# Side-chain changes in a minibinder against RecX

The target was the regulatory protein RecX from a Gammaproteobacteria bacterium.

Target sequence: MNVTVATEDGGADDGQAAFGAAVRLLALREHTRLELQRKLVARGWRNPTLNATLDRLEGEGLLSDYRFAGLLLAQRVRRGYGPLKVRAELAQRGVDAQVVERIFDESDVDWPVCLRDTAARRFGADEGAIDHRERVRRGRQLTQRGFPVSLVRAYLDALARA

Starting binder sequence: SSEEEEEARLRKEWRELIAELKGFNAEELRDIFKIYRKLTKGVDDLSSREALEPLQKAVKILKLFKPFGFNVDDLEKLEDDDD

Computed backbone of the complex, before any changes:
């Protein structure tokens, strides 16, 4: 990786180079502001160019933590992950707690349904009683996918009542 | 109601986007949709509300890269694994 691209004292050319590098990264996938900041720092850009570039990208709609969070939630639901996993990933990528809460508040995801669909894909659509070992195994796997214990317990209890 | 106002705004934005898309040639449209698929991680059942902003962004990116001679196919070869 060539640091000289990022640390030159070029003024306006430095800002245009930073913007171009950032747009290339954003064309590969959505990023959070924190992720993109880290990548630009790794390539040698510093303030004030760094913040000016990020602010411009946000102002032009090319960078949005809100949009990123909404897309991540949709993608993780389709992959059979629970809400705790999504929250942890958004926090790790630097999405503010207020944005995370807004996305979940605006979401119409039915988490019990998401859990049951995930369980059917992973364990089969069996409706019969399961033994204690299988109950423990399913509980651990669903919890590892980020479903809250209360939802996992409700699912397992519903299987016992069948 | 505010729900009707939001739906009217969504329809207006889609009309504007569709009109803008009609101004691109087939190669440019191919490139826009390649960027779009990257931005949405290939999810193909997004609602119209969910799809609007990523597609608007794909168009903006294409327009920003055209003066620089950027090739979208080269972008697909440069995979960034920071999911």
């Amino acid at each position: 990786m060539n640091v000289t691209v990022a640390t030159e004292d070029g003024g306006a050319d430095d800002g245009q180079a930073a913007f171009g590098a950032a747009v290339r990264l954003l064309a590969l996938r959505e990023h959070t502001r924190l992720e993109l900041q880290r990548k630009l720092v790794a390539r040698g850009w510093r303030n004030p160019t760094l913040n000016a570039t990020l602010d411009r990208l946000e102002g032009e709609g090319l960078l949005s933590d809100y949009r990123f969070a909404g897309l991540l939630l949709a993608q993780r639901v389709r992959r059979g992950y629970g809400p705790l996993k999504v929250r942890a990933e958004l926090a790790q990528r630097g999405v503010d707690a207020q944005v995370v809460e807004r996305i979940f508040d605006e979401s119409d995801v039915d988490w019990p349904v998401c859990l049951r669909d995930t369980a059917a894909r992973r364990f089969g659509a069996d409706e019969g009683a399961i033994d204690h070992r299988e109950r423990v195994r399913r509980g651990r796997q669903l919890t590892q996918r980020g479903f809250p214990v209360s939802l996992v317990r409700a699912y397992l209890d519903a299987l016992a009542r069948a | 109601s505010s729900e009707e106002e939001e739906e009217a705004r969504l329809r207006k934005e889609w009309r504007e986007l569709i009109a803008e898309l009609k101004g691109f040639n087939a190669e440019e449209l191919r490139d826009i949709f390649k960027i779009y698929r990257k931005l949405t991680k290939g999810v193909d059942d997004l609602s119209s509300r969910e799809a609007l902003e990523p597609l608007q962004k794909a168009v903006k990116i294409l327009k920003l890269f055209k003066p620089f001679g950027f090739n979208v196919d080269d972008l697909e070869k440069l995979e960034d694994d920071d999911d």

All structures and effects on binding are computed estimates, and none has been tested experimentally.

## Design 1: L39E

Binder L39, in helix 2, had no assignable contacts because the starting binder could not be placed reliably on the target. With glutamate there, the design underperformed the start in silico. Its placement was also uncertain, leaving no structural explanation.

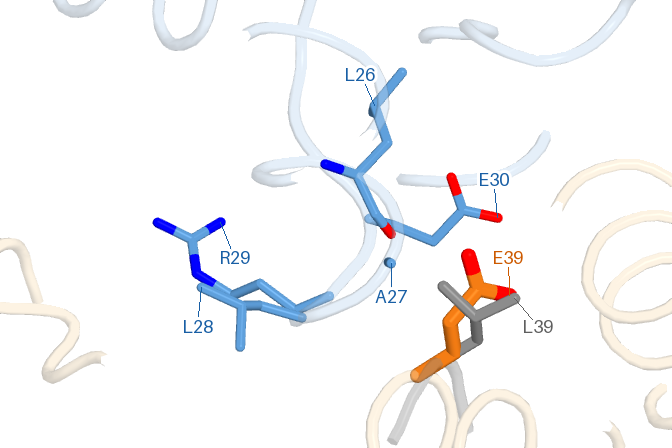
L39E near target residues L26 to E30, with the old side chain gray, the new one orange and the target's residues blue. The close-ups each come from a single predicted structure, whose polar contacts are dashed; the text counts only contacts that most of the models share.

## Design 2: L64Y

The starting binder's L64, in helix 3, likewise had no dependable partners. The tyrosine variant came out ahead in the prediction and became the best design so far. The binder now took a defined position, with Y64 against target F19, G20 and V23. The longer side chain probably anchored it by covering this nonpolar helical patch.

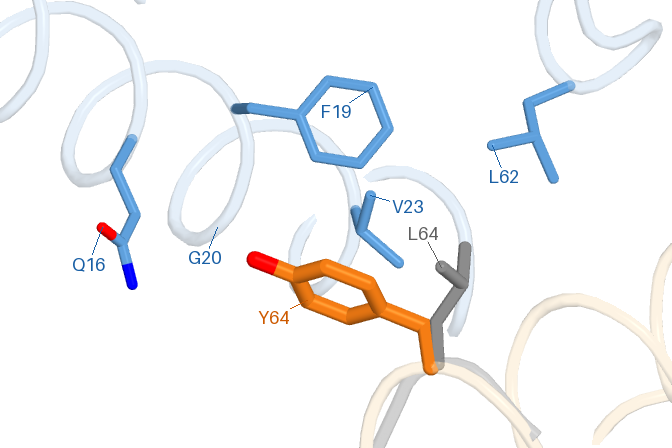
L64Y with target Q16, F19, G20, V23 and L62.

## Design 3: P54L

Binder P54, in helix 3, rested against target R67 and L71. Leucine was expected to enhance affinity and was carried forward. It kept both partners and reached target E30, while binder D44 and D80 gained salt bridges to target R78 and K39, although binder L39 and K41 lost some packing. Leucine may have filled the site better while restoring the helical hydrogen bond that proline cannot donate.

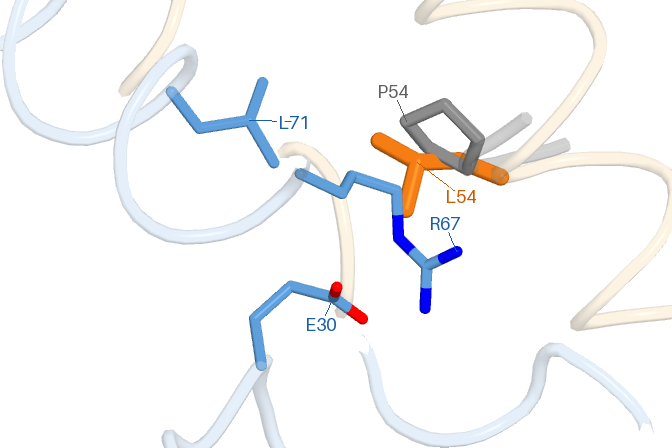
P54L with target E30, R67 and L71.

## Design 4: L46Q

The binder's loop residue L46 only grazed target L71. Glutamine came out behind the best design so far in the prediction. Q46 had no persistent target contact, and the salt bridge to target R78 shifted from binder D44 to D45. Leucine may have helped hold the loop in place.

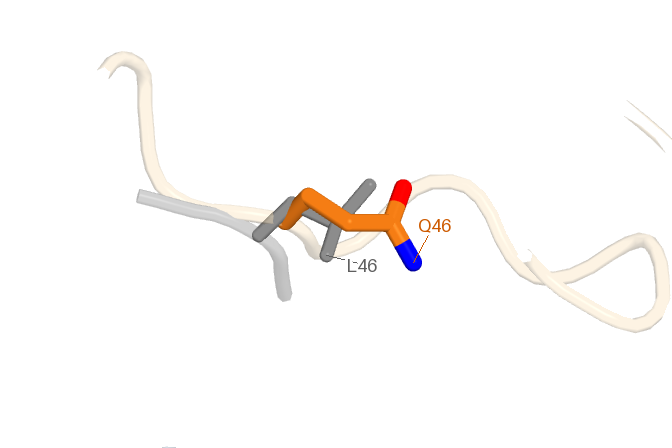
L46Q, with the old binder laid onto the new pose and no target residue close enough to draw.

## Design 5: G42F

Binder G42, in the same loop, formed a backbone hydrogen bond to target Q75. Phenylalanine underperformed in silico. The bond survived, but the ring found no partner, and the loop may have needed glycine's conformational freedom.

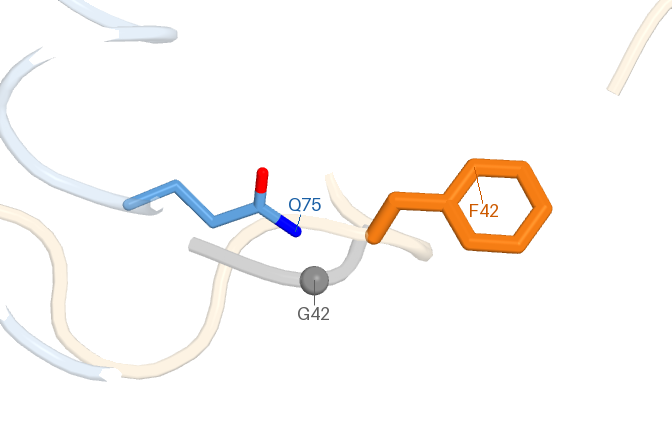
G42F with target Q75.

## Design 6: G42E

Glutamate next replaced binder G42, the backbone partner of target Q75. This change was expected to reduce affinity. The backbone bond moved to target R79, with no salt bridge gained. That both an aromatic and an acidic replacement lost ground suggested a loop shape suited to glycine.

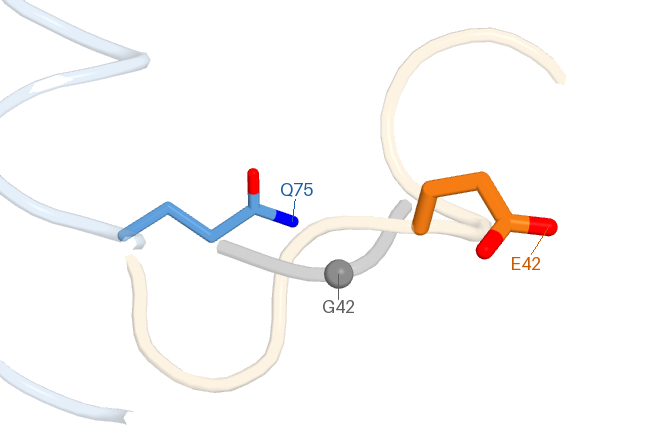
G42E with target Q75.

## Design 7: L54M and F65Y

In binder helix 3, L54 lay against target E30, R67 and L71, and F65 against target V23 and R24. Changed to methionine and tyrosine, they came out far behind in the prediction. M54 retained only R67, Y65 merely brushed V23, and binder D80 lost its salt bridge to target K39. Poorer packing at either position could have been responsible.

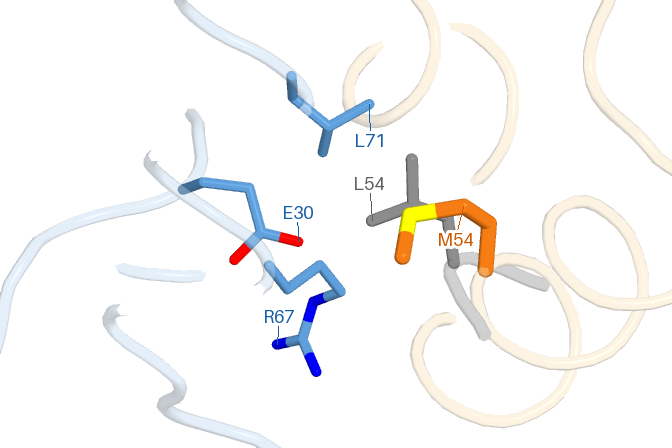
L54M with target E30, R67 and L71.

## Design 8: F65V

Binder F65, which covered target V23 and R24, was shortened to valine. The design underperformed in silico. V65 made only slight contact with V23, probably because it lacked the ring's reach.

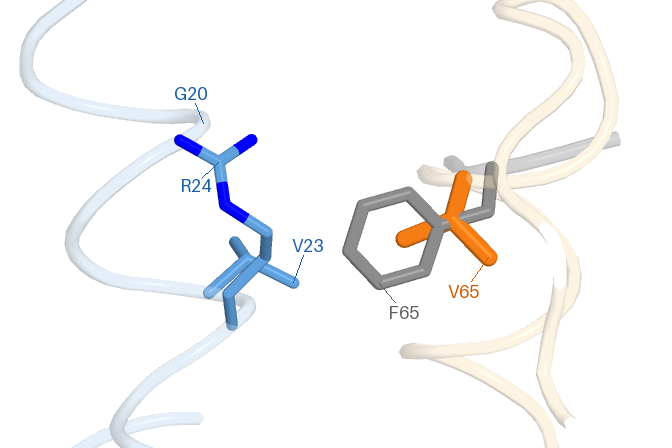
F65V with target G20, V23 and R24.

## Design 9: Y64M

Methionine replaced binder Y64, which sat on target F19, G20 and V23. A large reduction in affinity was predicted. The binder could no longer be placed reliably, as with the original leucine, suggesting that hydrophobicity alone was insufficient here.

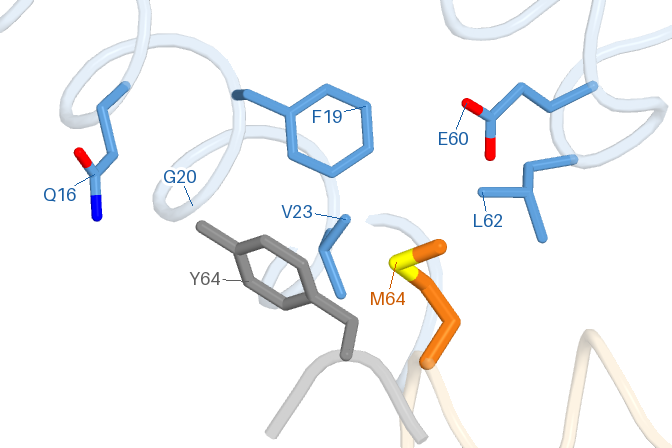
Y64M with target Q16, F19, G20, V23, E60 and L62.

## Design 10: E53Q

Binder E53, in helix 3, lightly touched target R67. Its neutral counterpart, glutamine, came out behind in the prediction. Q53 packed more closely with R67, and binder K57 gained a hydrogen bond to the backbone of target L26. These gains did not explain the result, though losing a negative charge near arginine may have mattered.

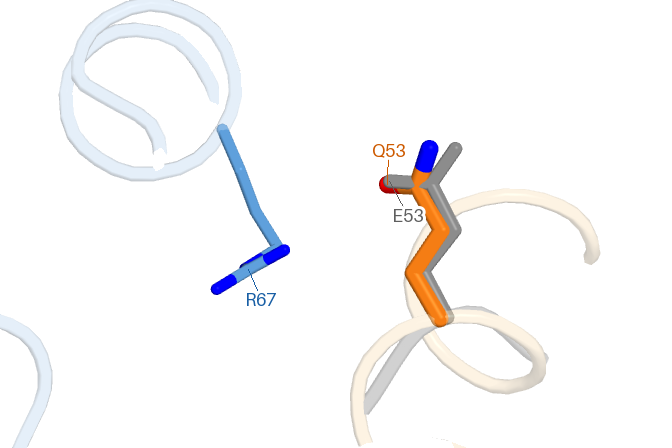
E53Q with target R67.

## Design 11: D44S and L54F

Binder D44 formed a salt bridge with target R78, while binder L54 contacted target E30, R67 and L71. The serine and phenylalanine pair underperformed by a wide margin in silico. S44 offered R78 only a backbone hydrogen bond, and F54 kept only L71. Binder E50 picked up a salt bridge to R78, but binder K57 lost its packing with target L62. The lost charge, the bulkier ring or both may have been at fault.

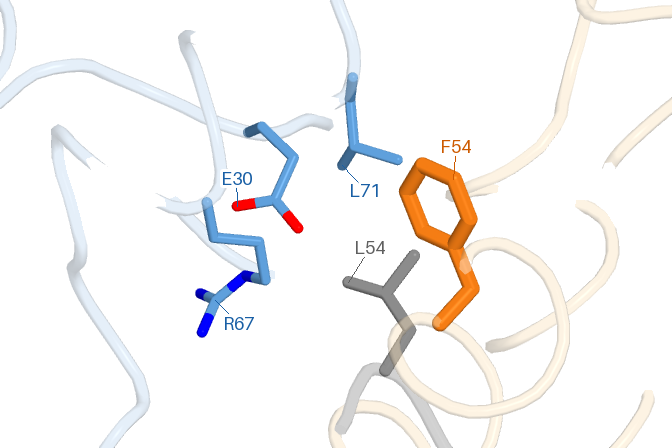
L54F with target E30, R67 and L71.

## Design 12: E50Q and F70W

Binder E50, in helix 3, leaned on target L71, whereas the binder's loop residue F70 had no lasting target contact. Glutamine and tryptophan together were expected to enhance affinity, and both were kept. Q50 skimmed target G70 and L71, and W70 just reached target R24 and A27. Binder K57 gained a hydrogen bond to the target L26 backbone, and binder L78 gained packing with R24. Removing a charge beside L71 and extending the ring were both plausible contributors, but neither was tested alone.

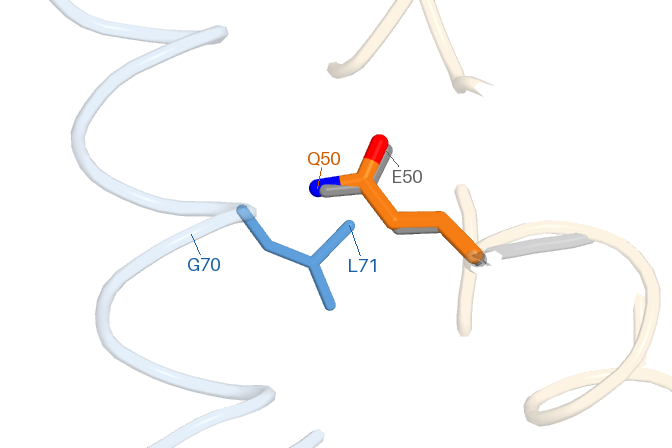
E50Q with target G70 and L71.

## Design 13: D44E and E79L

In the binder's loops, D44 was paired with target R78, and E79 made marginal contact with target L28. With glutamate and leucine in their places, the design drew level with the best design so far in silico and was not adopted. E44 preserved the salt bridge, and L79 nestled against target R24, L25 and L28. However, binder L75 lost target A27 and L28, and binder L78 lost R24, so the new packing may simply have displaced the old.

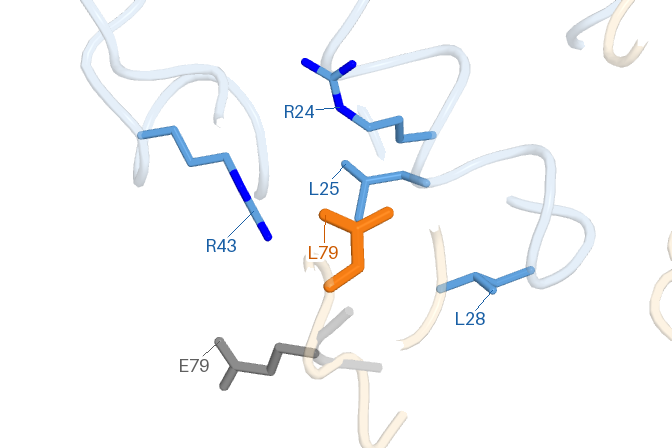
E79L with target R24, L25, L28 and R43.

## Design 14: L78M

The binder's loop residue L78 lay across target R24 and L28. Methionine left predicted affinity essentially unchanged, so leucine stayed. M78 had the same partners, suggesting that either nonpolar chain could cover this spot.

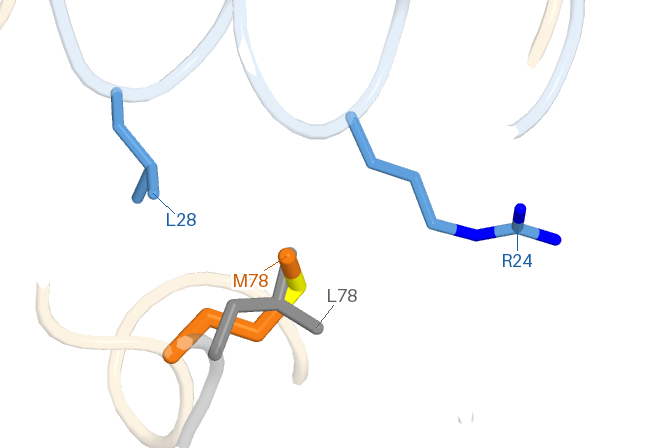
L78M with target R24 and L28.

## Design 15: P67E and L78M

Binder P67, in helix 3, had no regular target contact, while binder L78 touched target R24 and L28. The design with glutamate and methionine outperformed the best design so far in silico and replaced it. E67 also stayed clear of the target, and M78 kept leucine's partners. Binder Y64 traded target G20 and V23 for L62 and E60, hydrogen-bonding to the latter, and binder I61 lost V23. Since L78M alone had been neutral, the gain probably came from P67E or the combination, perhaps because removing proline let helix 3 settle differently.

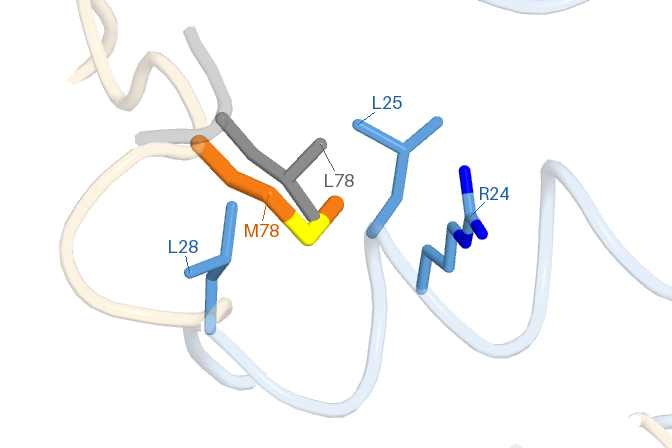
L78M with target R24, L25 and L28.

## Design 16: Y64K

Binder Y64, now against target F19, E60 and L62 and hydrogen-bonded to E60, was changed to lysine. The design came out about even in the prediction, and tyrosine was retained. K64 contacted target F19 and V23 and formed a salt bridge with E60, possibly offset by the nearby positive charge of target R56. A ring was thus dispensable in this background, perhaps because lysine also combines a long nonpolar stretch with a polar tip.

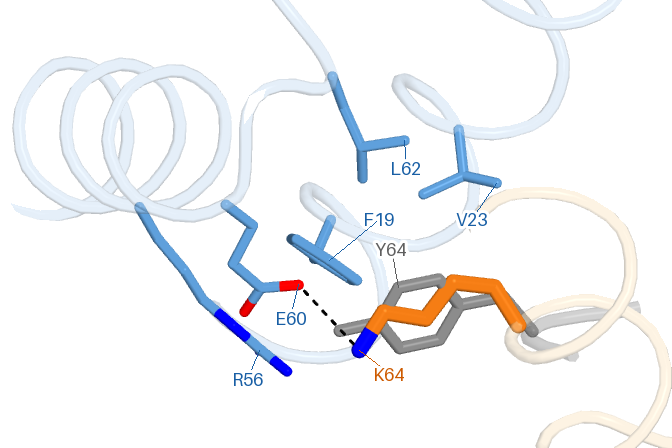
Y64K with target F19, V23, R56, E60 and L62.

## What the predictions favor against RecX

Design 15 was the best overall, carrying E50Q, P54L, L64Y, P67E, F70W and L78M. It far outperformed the start in silico and had a confidently modeled interface.

Final binder sequence: SSEEEEEARLRKEWRELIAELKGFNAEELRDIFKIYRKLTKGVDDLSSRQALELLQKAVKILKYFKEFGWNVDDLEKMEDDDD

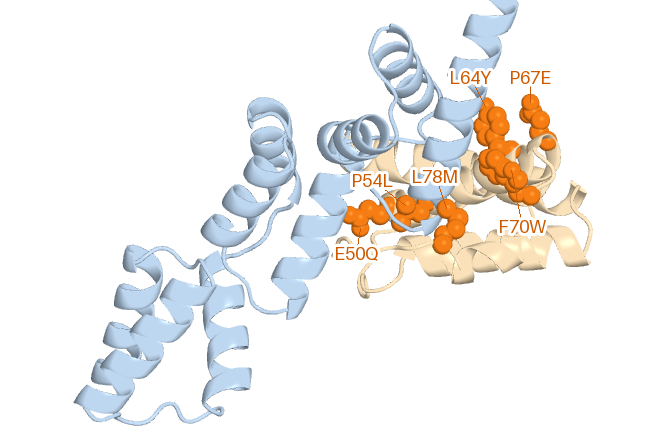
The final complex, with the target pale blue, the binder pale orange and side chains that differ from the start as orange spheres.

The predictions favored broad nonpolar coverage of the target surface from F19 to L28. Binder F65 covered V23 and A27, supported by I61, F68, W70, L75 and leucine or methionine at 78. Binder position 64 suited a long side chain with a polar end, tyrosine or, in the final background, lysine, spanning target F19 and E60. Leucine was preferred at binder position 54, against target E30, R67 and L71.

Polar contacts surrounded this core in the model. Binder D44 and D45 paired with target R78, D80 with R29, and D82 with R29 and K39. Binder K57 paired with target E30, while binder Q50, K57 and K60 hydrogen-bonded to the target backbone.

The predictions argued against replacing binder G42 with a large residue, making L46 polar, neutralizing E53, shrinking F65, or using leucine or methionine at 64. Prolines in helix 3 also appeared worth avoiding. D44S, L54M, L54F and F65Y were disfavored only in pairs, so their individual costs remained uncertain.